# Fitting an antibody Fv to the EG45 domain of expansin-A21

The target was the expansin-like EG45 domain of Expansin-A21 from Arabidopsis thaliana, a member of a family known for loosening plant cell walls. The site considered here combined a largely nonpolar helical surface, a short stretch of strand and the neighbouring loops.

Target sequence: EGACGYGDLNKHGYGLATAALSTALFNSGASCGACYEIMCSPNPQGCLSGSIKITATDLCPPGSAWCYLPNKHFDLSLPMFIKIAQVKAKMVPVRYRRVPCAKTGG

Starting Fv: VH: QVQLVQSGAEVKKPGASVKVSCKASGYTFTYYIINWVRQATGQGLEWMGWIVPLTGETGYAQKFQGRVTMTRNTSISTAYMELSSLRSEDTAVYYCARSGGKASSYEFDYWGQGTTVTVSS VL: QSVLTQPPSVSAAPGQKVTISCSGSSSNIGRSDVSWYQQLPGTAPKLLIYDNNQRASGIPDRFSGSKSGTSATLGITGLQTGDEADYYCGTYDFSTDTPGVFGGGTKLTVL

Backbone model:
């Protein structure tokens, strides 16, 4: 079960357009169900143009290398990541903003 | 249930090539990475490379660059690893393993049953 | 070239506790999450621990993991004869861009 209590079935109902948020972004669960538009900040070796929309559905625990405070990190599925970055980049800097959740699911 | 089912054992002579298949089921094949790992008898695990089924992009360990080719057929959810110019040192069990449920995840969460390749004269 | 070092073997009696160490460097364990795998005799490896200390689905809580600096530890309590296996640590190595850098393996014998 995820930290938002959506479980694996909720995740499948949201498809791949979900993310786990680091502690700095998770806001003690208040970010659960929030939608974000994310785009790669320009990077000559790793960024692709365009943006993705995701729903926050889980916490990326602070034990993980990328999710320690004060890091603001979106932990994306591989298919969502490669829409904004090359696979070999593994992690890229992003810009993000809160957006309405207009899509099926939540 | 996630499953990775590999092709059967192979016996090859030095200088030949071998192609091992790995058929995925129980999940969406193009959402994850397929890795290939081998293990010689009594030895540890050795990563050979990966393929991203969605795009076909690959990455190979330096040791195998030039001898290994990883491909896939997304319509039948199958990944392939071909190793050429075989030597006796290539005798090993070859595994496929899934990773990349999240882009920053490196763990291999499901493994095929393994394919024994024996290289002998 | 694996730079992850594990003891070649450990042993303990049923019901006891054992730990298995995994030593790496700043380019791997120091920057990346550690996973642990169990390989029972004649079988494929199986994921036990990911993200340093998270148990994989179906893994009982007597298996635990931790990481400090450039080292990681797998802990097993309440040892059972069915735990007799080879255990591998694994991580990503940023210096070689290798997603499957493994330790040499530790053979656990339950006496």
């Amino acid at each position: 079960e995820g930290a938002c209590g959506y479980g694996d079935l909720n995740k499948h109902g949201y498809g791949l357009a979900t993310a786990a948020l680091s502690t700095a972004l998770f806001n003690s669960g208040a970010s659960c169900g929030a939608c974000y538009e994310i785009m790669c900040s320009p990077n000559p070796q790793g960024c692709l143009s365009g943006s993705i929309k995701i729903t926050a559905t889980d916490l990326c625990p602070p034990g993980s290398a990328w999710c320690y405070l004060p890091n603001k990190h979106f932990d994306l599925s591989l298919p969502m990541f490669i829409k904004i970055a090359q696979v070999k980049a593994k992690m890229v800097p992003v810009r993000y903003r809160r957006v309405p959740c207009a899509k099926t699911g939540g | 249930q996630v499953q990775l089912v590999q092709s059967g054992a192979e016996v090859k002579k030095p200088g030949a090539s071998v192609k091992v298949s790995c058929k995925a089921s129980g999940y969406t094949f193009t959402y994850y990475i397929i890795n290939w790992v081998r293990q010689a008898t009594g030895q540890g695990l050795e990563w050979m490379g990966w393929i991203v089924p969605l795009t076909g992009e690959t990455g190979y360990a330096q040791k195998f660059q030039g001898r290994v080719t990883m491909t896939r057929n997304t319509s039948i959810s199958t990944a392939y690893m071909e190793l050429s110019s075989l030597r006796s040192e290539d005798t090993a069990v070859y595994y496929c393993a899934r990773s990349g449920g999240k882009a920053s995840s490196y763990e291999f969460d499901y493994w095929g049953q393994g394919t024994t390749v024996t290289v002998s004269s | 070239q694996s730079v992850l070092t594990q003891p070649p073997s450990v042993s303990a009696a049923p019901g006891q506790k054992v730990t298995i160490s995994c030593s790496g460097s700043s380019s791997n364990i120091g920057r990346s999450d550690v996973s642990w795998y169990q390989q029972l005799p004649g079988t494929a490896p199986k994921l036990l621990i990911y993200d340093n200390n998270q148990r994989a689905s179906g893994i009982p809580d007597r298996f635990s993991g931790s990481k400090s600096g450039t080292s990681a530890t797998l802990g097993i309590t309440g040892l059972q004869t069915g735990d007799e296996a080879d255990y591998y640590c694994g991580t990503y190595d940023f210096s070689t861009d290798t997603p499957g850098v493994f330790g040499g393996g530790t053979k656990l014998t339950v006496l």

Binder residues carry the prefix VH or VL, and target residues have none. Numbering is sequential along each chain, not an antibody scheme. Every structure and every change in binding was computed, not measured. A script made each design from the best one so far, called the parent.

## VH CDR2 and the CDR1 loops

The first design combined VH T30L, VH E57D and VH T58A. The starting Fv had no reliable placement on the target, so I could not say what the old residues touched. My guess from the prediction was that the trio weakened binding. The placement remained uncertain, leaving no contacts to explain why, and the parent stayed.

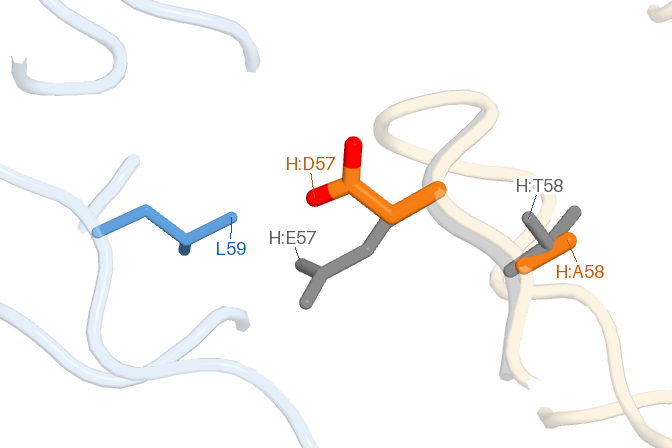
VH E57D and VH T58A with target L59, the old binder laid onto the new pose; close-ups show old side chains in gray, new ones in orange and target residues in blue. Only one of the repeated predictions is pictured each time, with dashes for its possible hydrogen bonds; a bond that most other predictions lack is treated as absent in the text.

VL D33N replaced a carboxylate, again without known partners, with an amide of similar size. In this variant, the predicted interaction was about the same. Removing the charge did not settle the Fv into a credible pose, and the substitution was set aside.

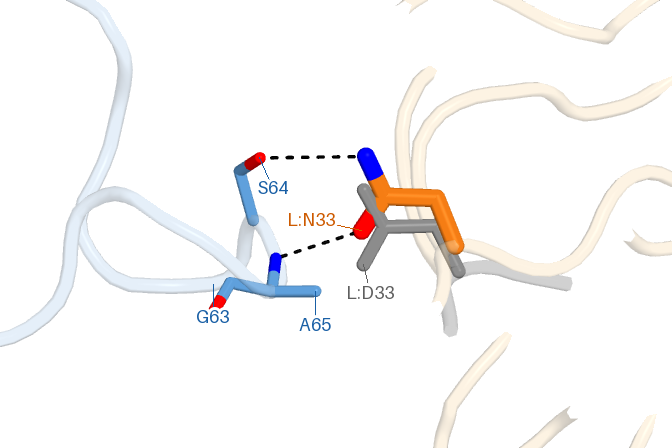
VL D33N with target G63, S64 and A65.

VH Y32H put a smaller ring in place of a tyrosine whose contacts were likewise undefined. In terms of predicted binding, it improved on the parent and was carried forward. The Fv now had an interpretable pose, yet VH H32 only grazed L78. I suspected an indirect effect, perhaps on how the surrounding loops sat, since so faint a contact explained little.

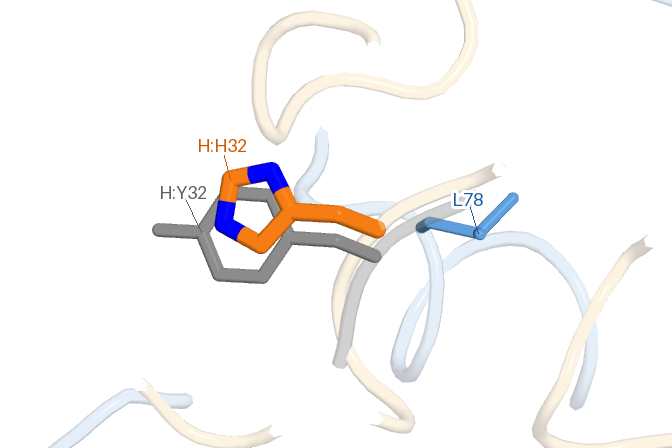
VH Y32H with target L78.

## The strand at D75 and its surroundings

VH K102R changed a CDR3 lysine that lay against D75 and L76 and formed a salt bridge with D75. The computation marked it as probably neutral, and it was not kept. The arginine still rested on both residues and hydrogen-bonded to T18, including its backbone, but lacked the salt bridge. One polar interaction may simply have paid for another.

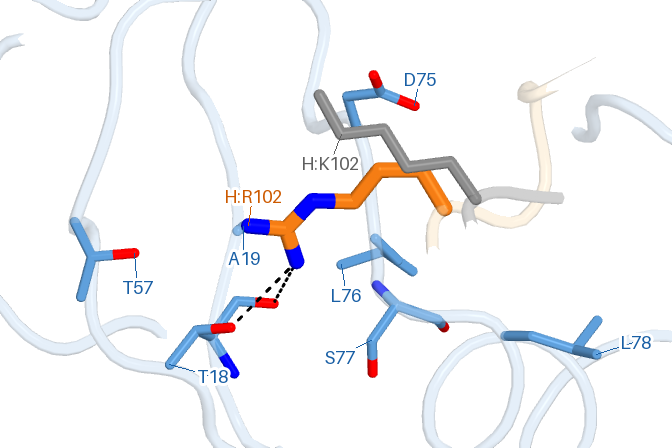
VH K102R with target T18, D75, L76 and their neighbours.

VH Y31K replaced a ring that rested on L16 and P79. My reading of the prediction was that it weakened binding, so the tyrosine stayed. The Fv could no longer be placed with confidence. A long, positively charged side chain may have been a poor match for that nonpolar patch.

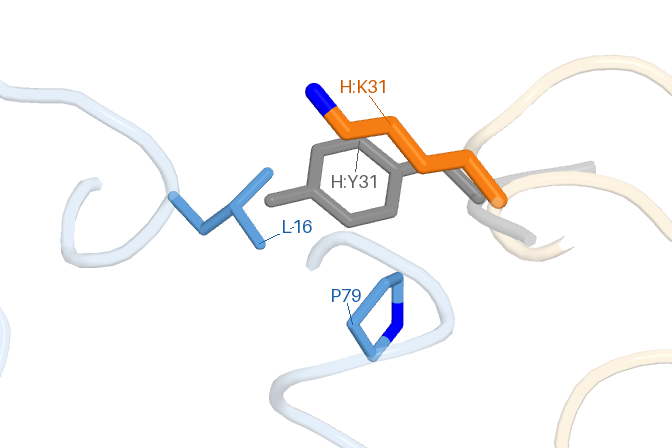
VH Y31K with target L16 and P79.

The next design paired VH K102R with VL D33N. In the parent, the lysine met D75 and L76, while the aspartate lay against S64 and hydrogen-bonded to it and to the A65 backbone. In this variant, the predicted interaction was strengthened, and both substitutions were kept.

Here VH R102 formed the salt bridge with D75, and VL N33 preserved the loop hydrogen bonds without a charge, which may have lowered the cost of shedding water. Each substitution had looked neutral alone, although VL D33N had been tried only before VH Y32H. I could not divide the credit.

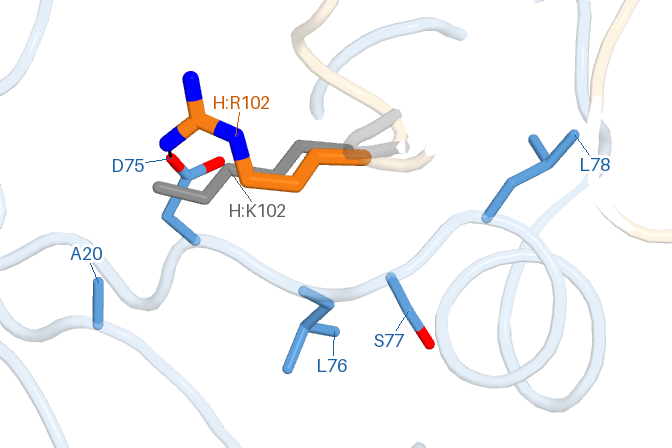
VH K102R with target A20, D75, L76, S77 and L78.

VH S99G, VL N33D and VL F94Y came together. Only the asparagine had steady contacts, its hydrogen bonds to S64 and the A65 backbone. For predicted binding, this was neither a gain nor a loss, and the parent stood. VL D33 kept the backbone bond but lost the one to S64, VL Y94 leaned on W66, and the VH CDR3 backbone reached K90. Gains and losses may have cancelled.

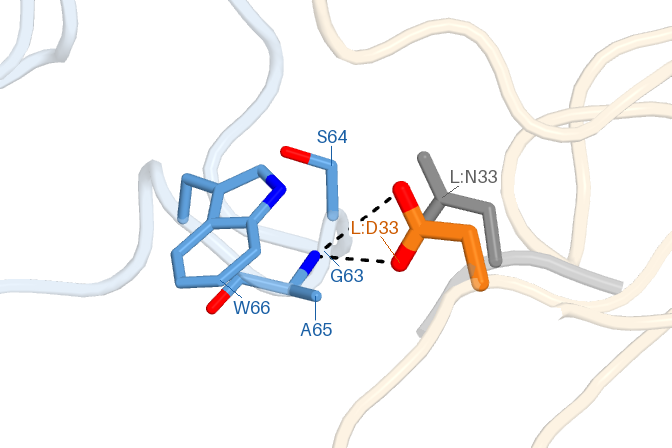
VL N33D with target G63, S64, A65 and W66.

VH L54W enlarged a leucine lying on I82, and VH S104K replaced a serine that touched W66 and hydrogen-bonded to D75. The prediction pointed to a far worse binder, which was discarded. No dependable pose remained. Lysine near an aspartate looked attractive on paper, but the serine may have occupied a space too tight for it. The bulky tryptophan could equally have been responsible.

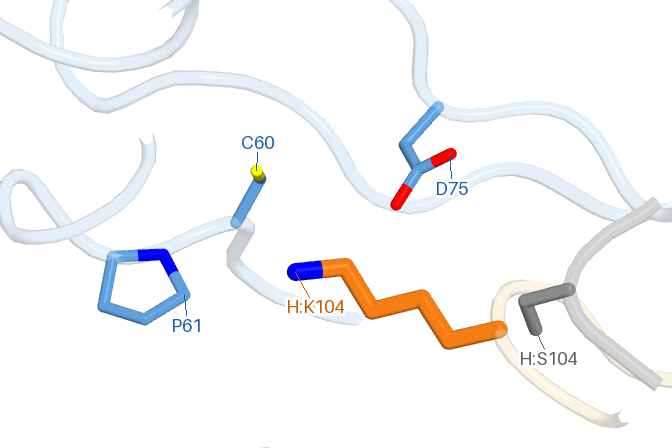
VH S104K with target C60, P61 and D75, the old binder laid onto the new pose.

VH A103V was paired with VL Y92W. The alanine sat against F81 and made a main-chain hydrogen bond with the L76 backbone, while the tyrosine lay along K90. I took the prediction to mean much weaker binding, and neither was kept. The pose again became uncertain. A branched valine might have obstructed the close approach that backbone pairing needs, though the larger VL ring was also a suspect.

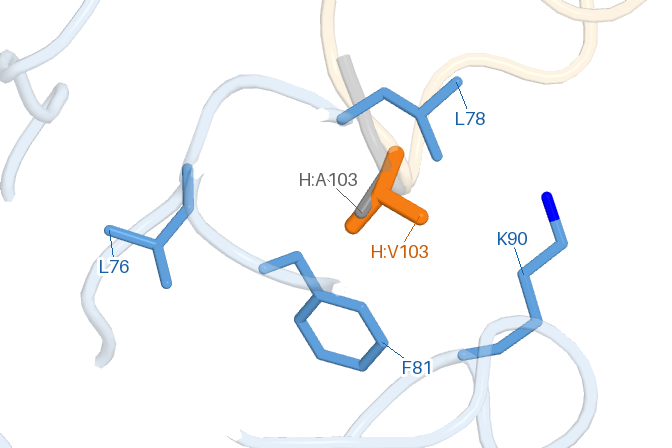
VH A103V with target L76, L78, F81 and K90.

## The surface from I82 to K90

VH T55N altered a threonine that only brushed I82, and VL P99D replaced a proline with no lasting target contact. In this variant, the modelled interaction was stronger, and it became the parent.

VL D99 formed a salt bridge with K90, while VH N55 remained marginal at I82. Nearby, VH W50 gained contact with K88, and VH E57 met Q86 and hydrogen-bonded to the V87 backbone. The new charge pair was the most obvious explanation, but a better-seated VH CDR2 could also have contributed.

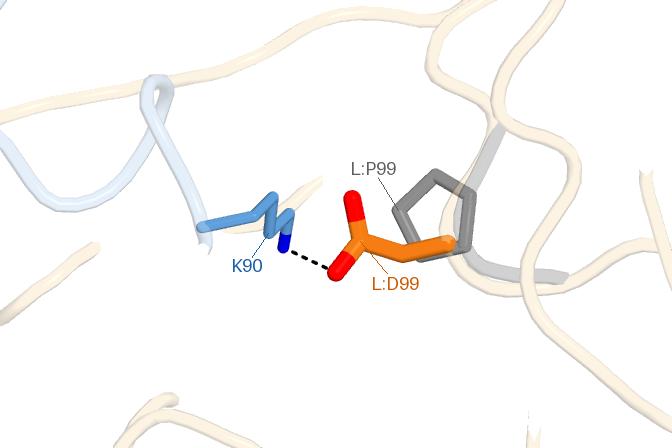
VL P99D with target K90.

VH V52Y and VL Y92D changed residues that rested on V87 and K90, respectively. In terms of predicted binding, the design was level with the parent and was not adopted. VH Y52 spread across L78, I82 and V87. VL D92 formed a salt bridge with K90, but VL D99 lost its own, suggesting that the added acid merely took over the same lysine.

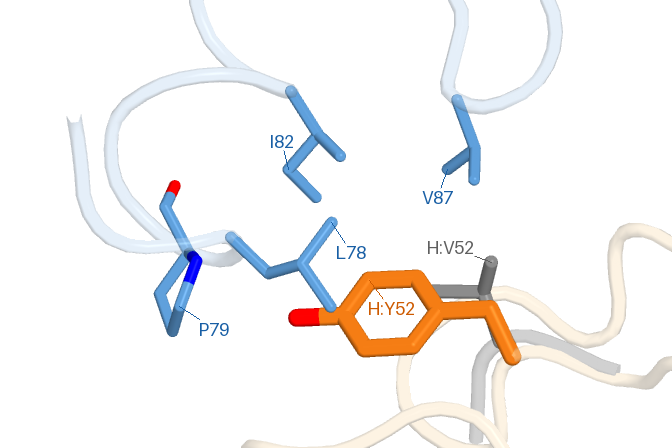
VH V52Y with target L78, P79, I82 and V87.

VL F94Y added a hydroxyl to a ring now lying on W66, and VL D99N neutralised the salt-bridge partner of K90. The computed verdict was a probably neutral change, so the parent remained. VL Y94 kept the packing and hydrogen-bonded to W66. VL N99 hydrogen-bonded to K90, and VL D97 picked up the salt bridge, which may have cushioned the loss of charge.

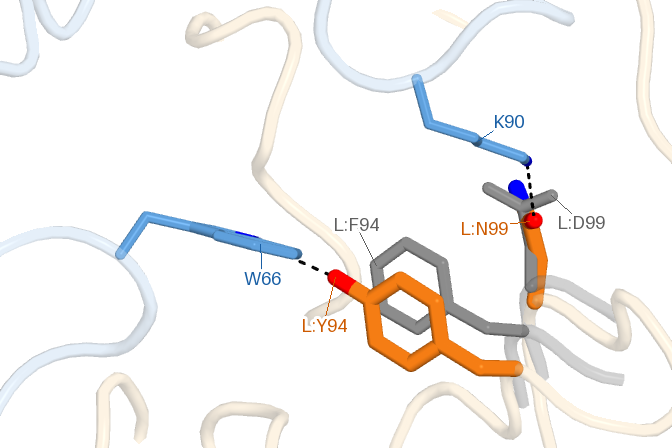
VL F94Y and VL D99N with target W66 and K90.

VH W50D removed an indole that covered V87 and K88, while VL R31I replaced an arginine at the fringe of A65 and W66. My expectation from the model was weaker binding, and both were dropped. VL I31 stayed just as peripheral. VH D50, however, had no stable contact, and VH E57 lost its hold on Q86 and the V87 and K88 backbone. Losing the tryptophan seemed the likelier cause, as a short acid could hardly replace its broad surface.

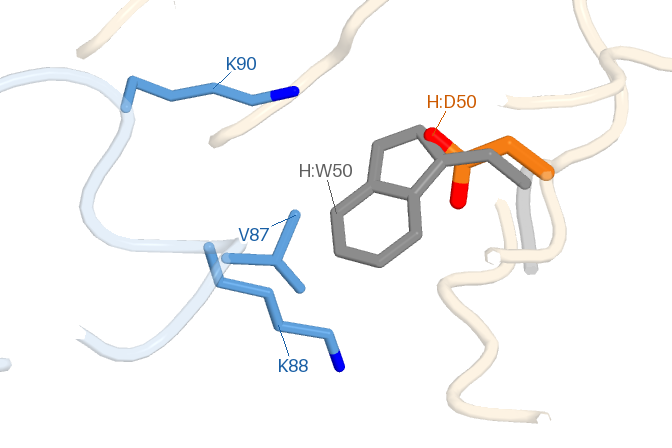
VH W50D with target V87, K88 and K90.

## The rims at P79 and S64

VH Y31D exchanged the ring on L16 and P79 for a short acid. In this variant, the predicted interaction was preserved, and the parent was retained. VH D31 only skimmed L16, L78 and P79, while VH S104 and VH Y106 gained packing against W66, the latter also against K90. The ring thus seemed dispensable, and the earlier lysine had more likely suffered from its own charge or length.

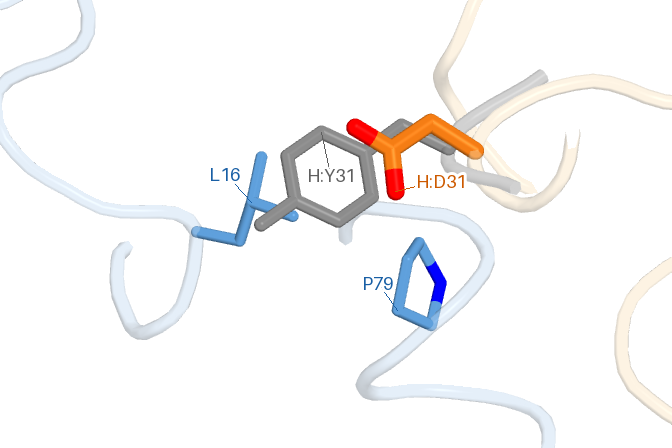
VH Y31D with target L16 and P79.

VH Y31I changed the same tyrosine, alongside VL N33Y at the amide bonded to S64 and the A65 backbone. For predicted binding, this was a step backward and went no further. VH I31 still touched L16 and P79. VL Y33 lay across C60, P61, G63 and S64 and bonded to the P61 backbone, but the amide's hydrogen bonds disappeared, as did that from VL N52 to the G63 backbone. I inferred that bulk compensated poorly for this polar network, though the tyrosine was not tested alone.

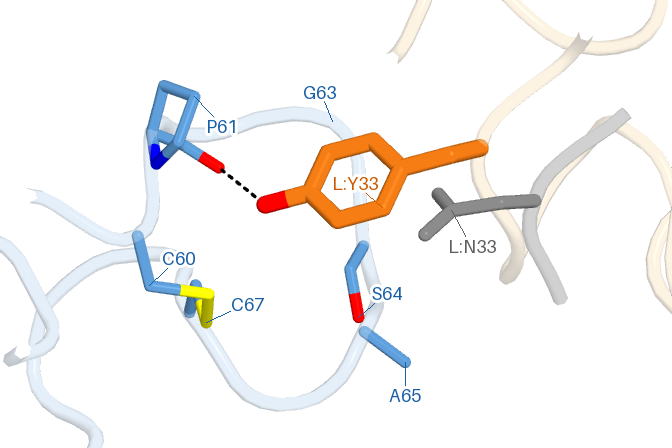
VL N33Y with target C60, P61, G63, S64, A65 and C67.

VH Y31E and VH R102L replaced the ring on L16 and P79 and the arginine lying against D75. The calculation indicated a far worse binder, and the parent stayed. VH E31 held only L16, VH L102 still touched D75, and VH E57 lost Q86. Leucine offered the D75 carboxylate neither a countercharge nor a hydrogen bond, a plausible penalty, although the glutamate may have added to it.

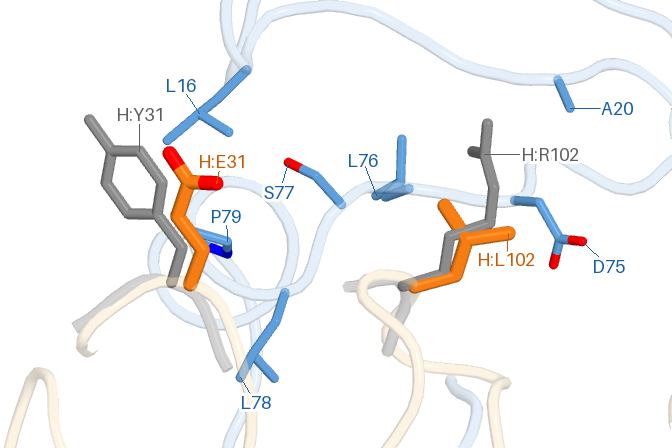
VH R102L and VH Y31E with target residues including L16, D75 and P79.

VH H32Y, VL N33D and VL D99P restored starting residues where the parent grazed L78, bonded to S64 and A65, and paired with K90, respectively. I read the prediction as a large loss of binding, and the reversions were rejected. The Fv had no trustworthy pose. Apparently VH R102 and VH N55 could not sustain it by themselves, though the cost of each reversion was unresolved.

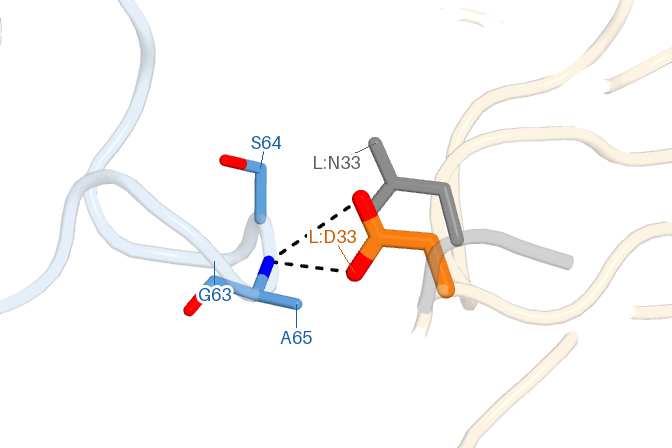
VL N33D with target G63, S64 and A65.

VH Y31D, VH L54Q and VL Q54R were then combined. The tyrosine had rested on L16 and P79, the leucine on P79 and I82, and the VL glutamine had no consistent partner. In this variant, the predicted interaction was slightly strengthened, and all three were kept.

VH D31 retained P79, VH Q54 retained I82, and VL R54 just reached E1. VH S104 and VH Y106 again settled against W66, as with VH Y31D alone. Since that substitution had been neutral, the small gain presumably needed at least one of its companions, perhaps through weak attraction to E1.

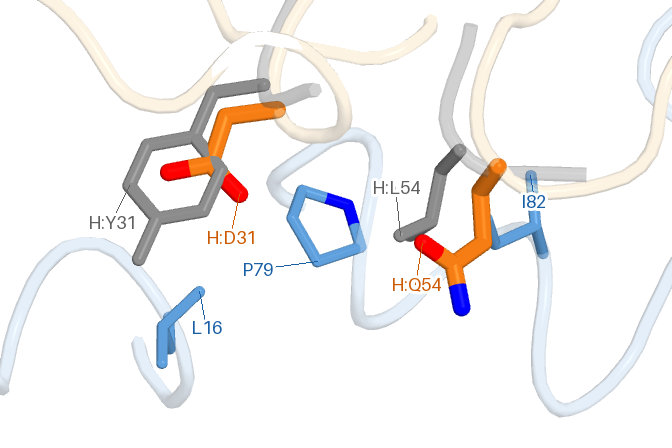
VH Y31D and VH L54Q with target L16, P79 and I82.

## The interface as a whole

That design was the best overall. It carried VH Y31D, Y32H, L54Q, T55N and K102R, with VL D33N, Q54R and P99D. It was predicted to bind far better than the starting Fv, though its modelled interface was only moderately certain.

Final Fv: VH: QVQLVQSGAEVKKPGASVKVSCKASGYTFTDHIINWVRQATGQGLEWMGWIVPQNGETGYAQKFQGRVTMTRNTSISTAYMELSSLRSEDTAVYYCARSGGRASSYEFDYWGQGTTVTVSS VL: QSVLTQPPSVSAAPGQKVTISCSGSSSNIGRSNVSWYQQLPGTAPKLLIYDNNRRASGIPDRFSGSKSGTSATLGITGLQTGDEADYYCGTYDFSTDTDGVFGGGTKLTVL

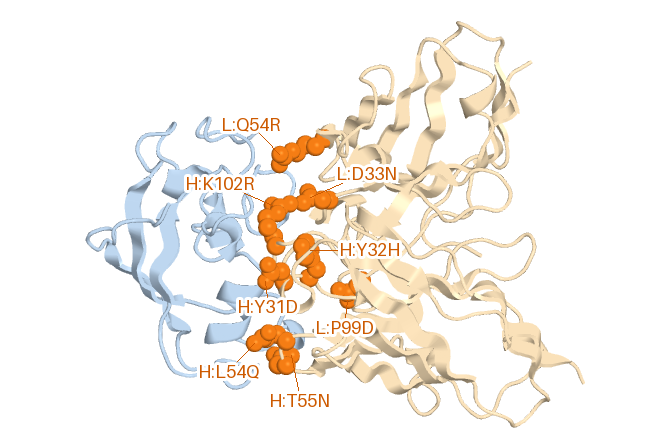
The whole final complex, with the target in pale blue, the binder in pale orange and side chains that differ from the start as orange spheres.

The predictions favored a VH CDR3 lying close along the target, with VH G101 and VH A103 paired to the backbone of L78 and L76. Small residues seemed to suit VH A103, against L78 and F81, and VH S104, bonded to D75. A positive side chain at VH 102 complemented that aspartate.

Around this centre, they favored nonpolar cover from VH I33 on L78, VH V52 on I82 and V87, and VH W50 on V87 and K88, with VH E57 bonding to the adjacent backbone. The rings of VH Y106 and VL F94 met W66. K90 took packing from VL Y92 and an acidic partner in VL CDR3, supplied by VL D99, although nearby positions could stand in. Histidine was preferred to tyrosine at VH 32, the only gain traced to a single substitution, and a small polar residue appeared to suit VL 33.

The predictions argued against lysine at VH 31. Less directly, because these substitutions came in combinations, they also argued against enlarging VH 103 or VH 104, placing tryptophan at VH 54 or VL 92, putting a ring at VL 33, stripping away VH W50, or facing D75 with a purely nonpolar side chain.